Mutating a minibinder against a DUF4440 domain-containing protein

A phenylalanine stands out at the binding site of the target, a bacterial DUF4440 domain-containing protein, with side chains from two helices of a 73-residue minibinder gathered around it.

Target sequence: MLKQIFLPIFLLLFLACEPQNLPPDPAKLKQEIFDAEAAFAEMAAEKGIAEAFYTFAAEDAVIKRENDTLIMGRVAIRQYYSAPFYQSAKVEWKPDFIKVSTHGDLAYTYGKFTWSSQDSTGKVNKIKGVFHTVWQRQADGNWKYVWD

Starting binder: NNEDDYTDEQRQKMRRMLMKALERVVNGKPVKVKVPLGGETYDLYADPNSDEKTKEKVKSMLVNLILMLMPGR

Predicted structure:
Amino acid sequence: MLKQIFLPIFLLLFLACEPQNLPPDPAKLKQEIFDAEAAFAEMAAEKGIAEAFYTFAAEDAVIKRENDTLIMGRVAIRQYYSAPFYQSAKVEWKPDFIKVSTHGDLAYTYGKFTWSSQDSTGKVNKIKGVFHTVWQRQADGNWKYVWD
Amino acid sequence: NNEDDYTDEQRQKMRRMLMKALERVVNGKPVKVKVPLGGETYDLYADPNSDEKTKEKVKSMLVNLILMLMPGR
Repeated sequence: MLKQIFLPIFLLLFLACEPQNLPPDPAKLKQEIFDAEAAFAEMAAEKGIAEAFYTFAAEDAVIKRENDTLIMGRVAIRQYYSAPFYQSAKVEWKPDFIKVSTHGDLAYTYGKFTWSSQDSTGKVNKIKGVFHTVWQRQADGNWKYVWD
Repeated sequence: NNEDDYTDEQRQKMRRMLMKALERVVNGKPVKVKVPLGGETYDLYADPNSDEKTKEKVKSMLVNLILMLMPGR
């Protein structure tokens, strides 16, 4: 006598794990962008602004500068910062505002920057402004700016 | 008629000229520029025969003038 050994197929389907797609923690996302901005500013201070703007740029990043000029691509952005002025002056910044998308794939910041230089008499000259930066999470999970 | 009423295009052009002047001084080439900015006129001159103190003053002034024209970081 052959015993029927049928397991219900629908019972096996209920044992398959349903993926749990919880949204990322907003506080952790905000901290990621704060850390990205800090690392960007630190590299600018330690290795120079050209290297920082190259390293933190997405491949097709765009920066807007004077006279509505768009500088497109991370290579062109590095070249823009190759002028001797950028070896002679320092820039510092921190974000005053961070907003991250619910899915954690896009963010924007704004804050203040300060350019400074020291002349031959030791006097420090400063100019201030506002930055606006859009960050995009890359396929590798790292944040890169796509707009500044 | 106000010298401080430069357009964005004029400011960009002025900054590019000053960046080029700074590059020339850094590379030991002659520089002679007049810059009307902020109600002042800056008359900057150096050549390879200028002493190092003069070259450093011209470099410092060029950096400061570029700083005054910065559009962003």

That residue is the target's Phe85. All structures and outcomes here come from computation, and none from an experiment. Each mutant is compared with the parent sequence, meaning the best design so far.

Problem: What does D8H do in the binder's first helix?

Solution: It is computed to be neutral and is not kept. Aspartate and histidine both only graze the target's Asn67. Binder Gln12 loses its hold on the target's Asn67 and Thr69, while binder Val26 gains contact with target Pro84.

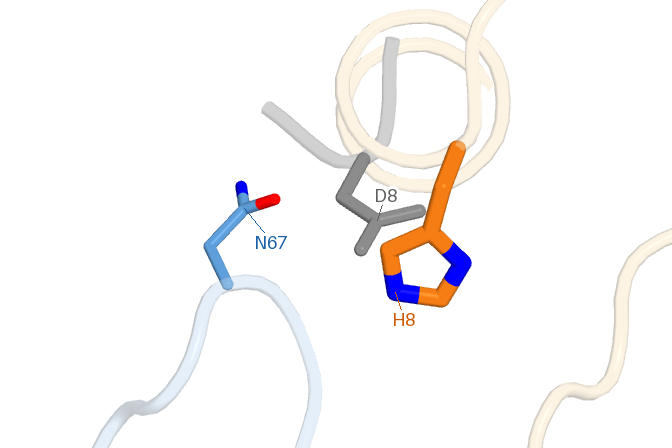
D8H beside the target's Asn67, with the old side chain gray, the new one orange and target residues blue. Dashes in these pictures mark polar contacts in a single prediction; the description keeps to bonds found in a majority of the models.

Problem: How does D51S, in a binder loop, fare?

Solution: The computed effect is neutral, so the parent sequence stays. Neither side chain makes lasting contact with the target.

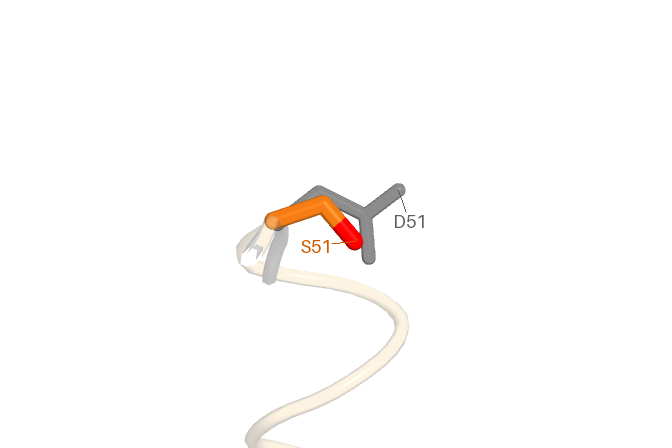
D51S, with no target residue near enough to draw.

Problem: What follows from V63I in the second helix?

Solution: This mutation is computed to be neutral and is dropped. Isoleucine adds a carbon but rests against the target's Phe85 and Ser88, just as valine does.

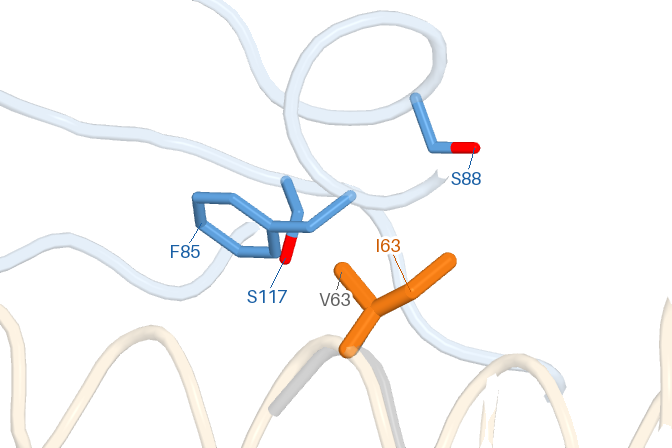
V63I with the target's Phe85, Ser88 and Ser117.

Problem: What about M70Q, in the binder's C-terminal tail?

Solution: It is computed to be strongly favorable and enters the parent sequence. Methionine lies against the target's Phe85, Tyr86 and Trp115, whereas glutamine keeps only Trp115. Binder Pro71 and Arg73 gain contacts with target Arg65 and Phe40 respectively, while binder Met19 leaves Tyr86. A polar side chain, less drawn to the aromatic patch, may let the tail settle better.

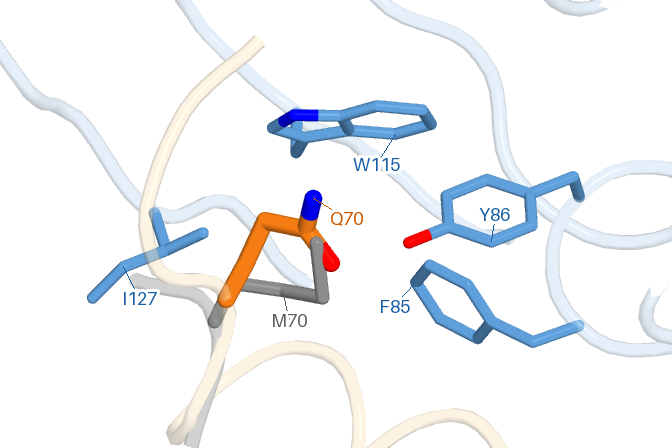
M70Q with the target's Phe85, Tyr86, Trp115 and Ile127.

Problem: What happens with S60H and L67F together in the second helix?

Solution: The pair is computed to be strongly unfavorable and is discarded. In the parent sequence, Ser60 hydrogen bonds to the backbone of target Ser120, and Leu67 nestles among target residues including Phe85, Trp115 and Ile127. The mutant cannot be placed reliably, and this result alone does not separate the mutations.

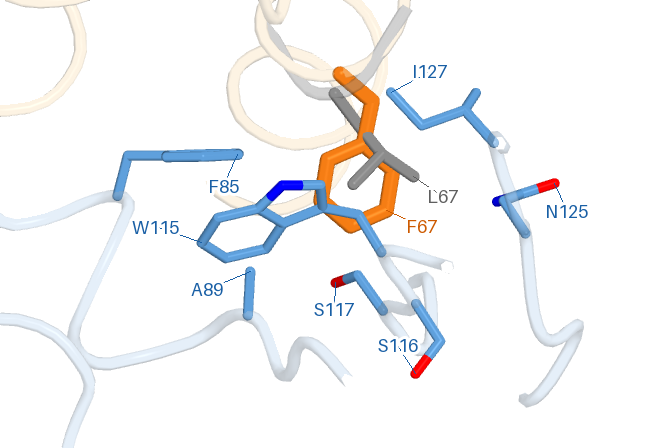
L67F among the target's Phe85, Trp115, Asn125 and Ile127.

Problem: How do R15D and V63N, one in each helix, perform?

Solution: Computed to be strongly unfavorable, they are left behind. Binder Arg15 forms a salt bridge with target Glu66 and a hydrogen bond with Tyr86, and aspartate keeps neither. Polar Asn63 only brushes the target's Phe85 and Ser88, where valine sits snugly. Either loss could be responsible.

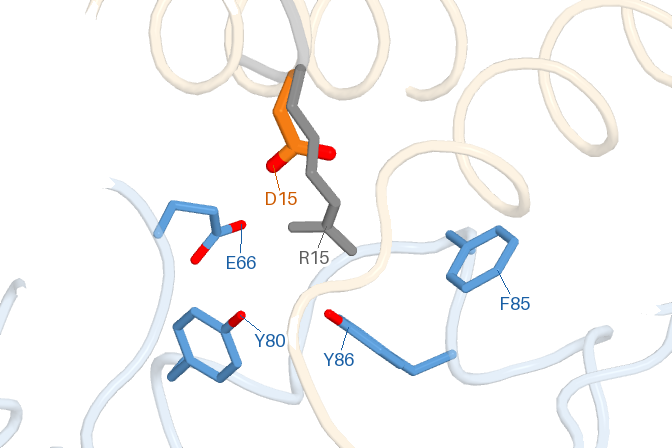
R15D with the target's Glu66, Tyr80, Phe85 and Tyr86.

Problem: What does S60D do in the second helix?

Solution: It is computed to be neutral and is not adopted. Aspartate keeps the hydrogen bond to the backbone of target Ser120 and adds another to that residue, but brings negative charge close to target Asp119. The effects may cancel.

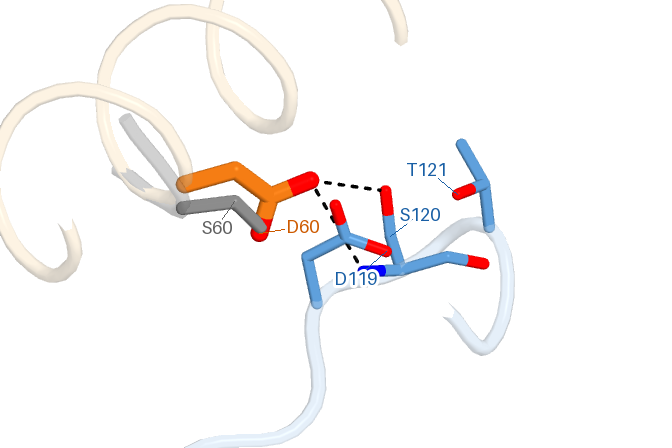
S60D with the target's Asp119, Ser120 and Thr121.

Problem: What comes of pairing L67I with R73Q at the tail's tip?

Solution: This mutant is computed to be strongly unfavorable and is set aside. In the parent sequence, Arg73 reaches among the target's Phe40, Phe53, Trp93, Phe113 and Phe131 and forms salt bridges with Glu37 and Asp148. Glutamine lacks that charge and reach, and isoleucine branches closer to the backbone than leucine. Either might matter, but the mutant has no trustworthy placement to inspect.

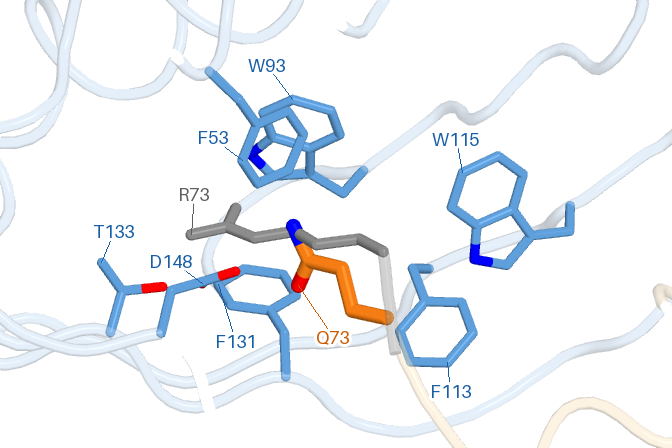
R73Q with the target's Phe53, Trp93, Phe113, Phe131 and Asp148.

Problem: How does V63I behave alongside P71G in the tail?

Solution: Together they are computed to be neutral, and neither is carried forward. Ile63 keeps valine's partners. Gly71 gives up proline's contacts with target Arg65 and Glu66 and just skims Phe113, while binder Arg73 loses target Phe40.

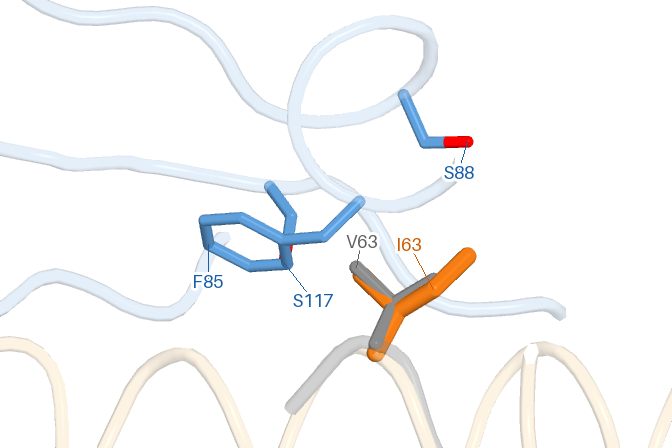
V63I beside the target's Phe85, Ser88 and Ser117.

Problem: What does L67F do alone?

Solution: It is computed to be strongly unfavorable, so leucine stays. Again no dependable binding arrangement emerges, showing that L67F is damaging without S60H. The rigid ring probably fits poorly in leucine's space between the target's Phe85, Trp115 and Ile127.

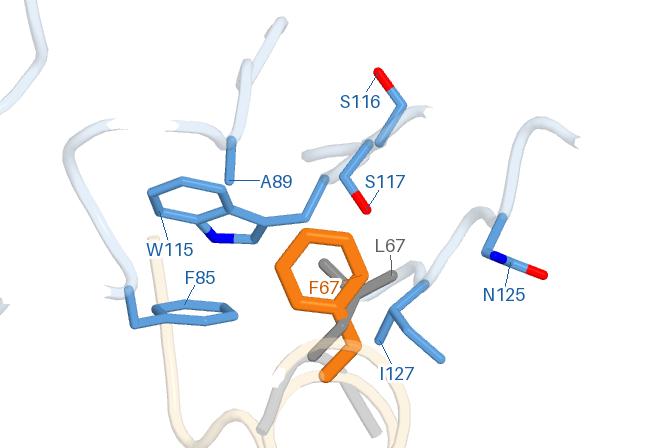
L67F with the target's Phe85, Trp115, Asn125 and Ile127.

Problem: What is the effect of G72D in the tail?

Solution: The mutation is computed to be favorable and joins the parent sequence. Asp72 retains glycine's backbone hydrogen bond to target Trp115, leans on Arg65 and hydrogen bonds to the backbone of Glu66. These additions seem to outweigh the nearby negative charge of Glu66 and some packing lost by binder Arg15 and Pro71.

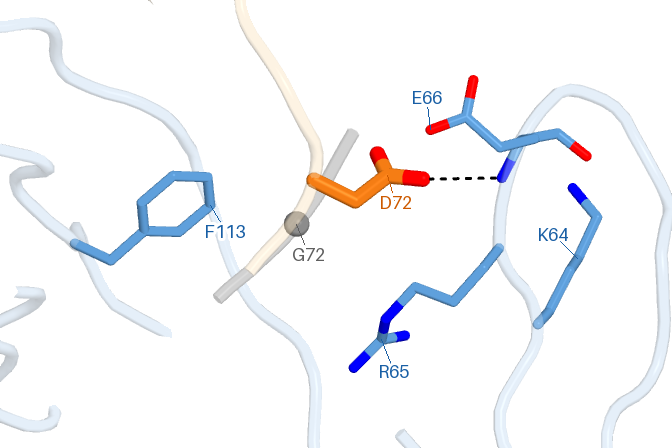
G72D with the target's Lys64, Arg65, Glu66 and Phe113.

Problem: How do Q12A in the first helix and P71G fare together?

Solution: The combination is computed to be favorable and becomes the parent sequence. Ala12 keeps glutamine's contact with target Glu66 but not Asn67. Pro71, by now against target Phe85 and Trp115, gives way to a glycine that lightly touches Phe113 and Val130. Binder Arg73 recovers a salt bridge to target Glu37, perhaps because the tail is more flexible, though neither mutation can be credited alone.

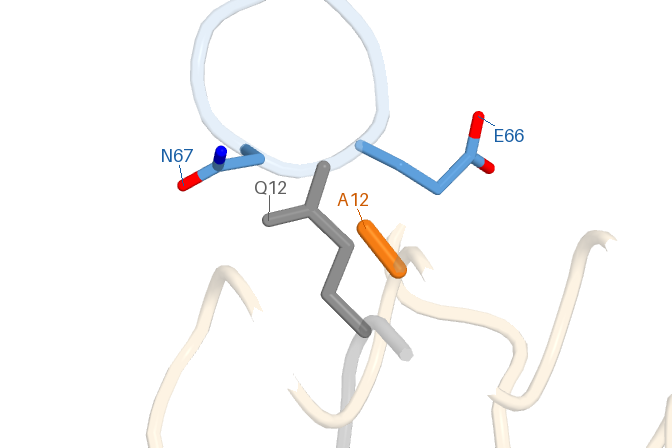
Q12A with the target's Glu66 and Asn67.

Problem: What does E23D change in the first helix?

Solution: The result is computed to be neutral, and glutamate stays. The shorter aspartate hardly reaches target Pro84, suggesting that glutamate's closer contact contributes little.

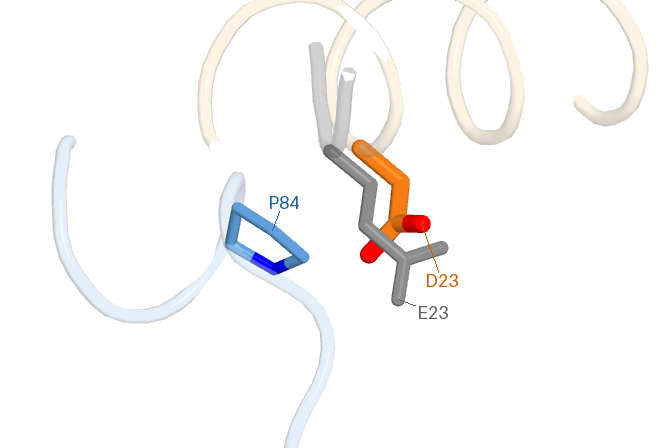
E23D beside the target's Pro84.

Problem: How does V63I fare in the current parent sequence?

Solution: Once more it is computed to be neutral and is not retained. Contacts with target Phe85 and Ser88 persist, and a new hydrogen bond from binder Arg15 to target Tyr80 brings no evident benefit.

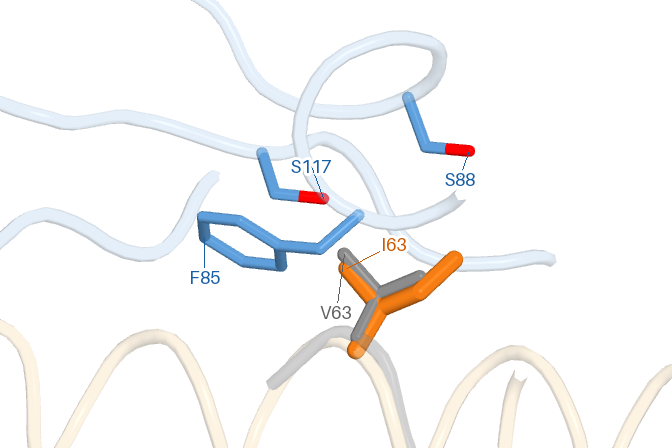
V63I near the target's Phe85, Ser88 and Ser117.

Problem: What happens when A12L accompanies R73W?

Solution: This pair is computed to be unfavorable and is rejected. Leu12 touches target Glu66 as alanine does. Trp73 still occupies the aromatic pocket and hydrogen bonds to target Asp148, but arginine's salt bridges to Glu37 and Asp148 are gone. Binder Arg16 also replaces Arg15 as the partner of Glu66. The missing charge in the pocket is a plausible cause, though R73W is not tested alone.

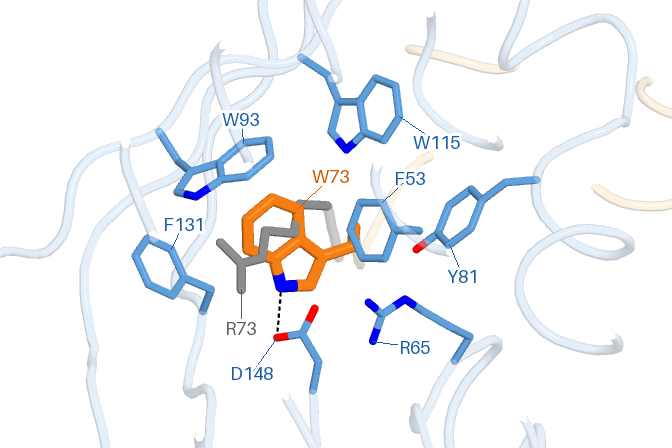
R73W with the target's Phe53, Arg65, Trp93, Phe131 and Asp148.

Problem: What do K57E and L67Y do in the second helix?

Solution: They are computed to be strongly unfavorable, and the parent sequence stands. Glu57 hydrogen bonds to target Ser120, which lysine scarcely reaches. Tyr67 abandons leucine's place by target Trp115 and Ile127 to lie against Ala83, Phe85 and Tyr86. The whole binder shifts, its Ala12, Arg15 and Met19 losing contacts while its Asp4 and Leu37 gain them. As with L67F, the ring may not fit, although K57E could contribute.

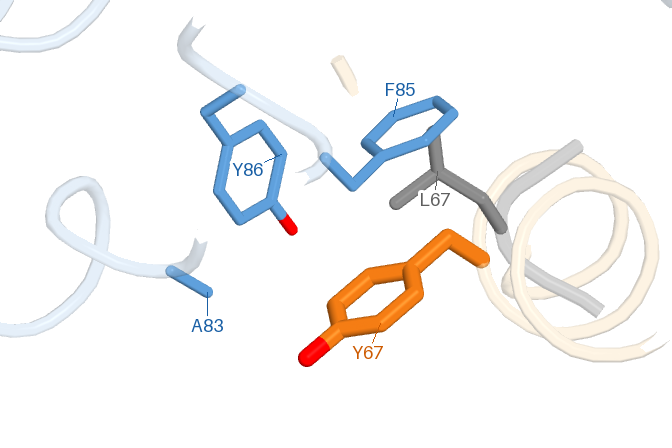
L67Y with the target's Ala83, Phe85 and Tyr86, the old binder laid onto the new pose.

The best design overall carries Q12A, M70Q, P71G and G72D. It is computed to be strongly favorable relative to the start, with a confidently predicted interface.

Final binder: NNEDDYTDEQRAKMRRMLMKALERVVNGKPVKVKVPLGGETYDLYADPNSDEKTKEKVKSMLVNLILMLQGDR

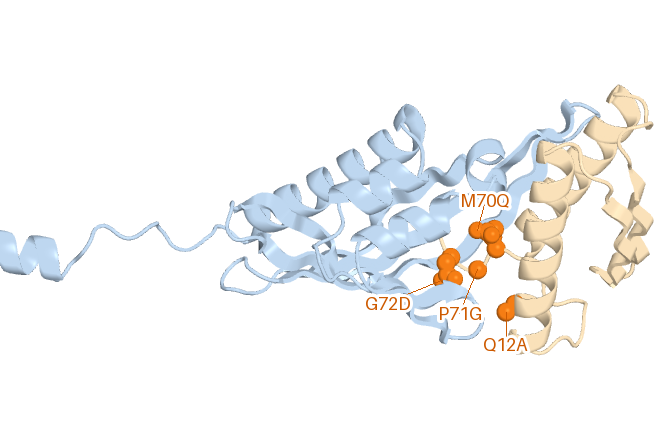
The final complex, with the target pale blue, the binder pale orange and side chains that differ from the start as orange spheres.

What does this target want from a binder? The predictions favor leucine at binder position 67, between the target's Phe85, Trp115 and Ile127, and arginine at 73, in a pocket both aromatic and acidic. The case for arginine rests on contacts and double mutants. Hydrophobic binder residues Met19, Leu22, Val63 and Ile66 surround Phe85, with isoleucine equally acceptable at 63. Binder Arg15 pairs with target Glu66, and serine or aspartate at 60 hydrogen bonds to target Ser120.

In the tail, the predictions favor glutamine at 70 and aspartate at 72, along with glycine at 71 when combined with alanine at 12. They argue most clearly against an aromatic ring at 67. From paired mutations only, they also discourage removing the positive charge at 73, or combining an acid at 15 with a polar residue at 63.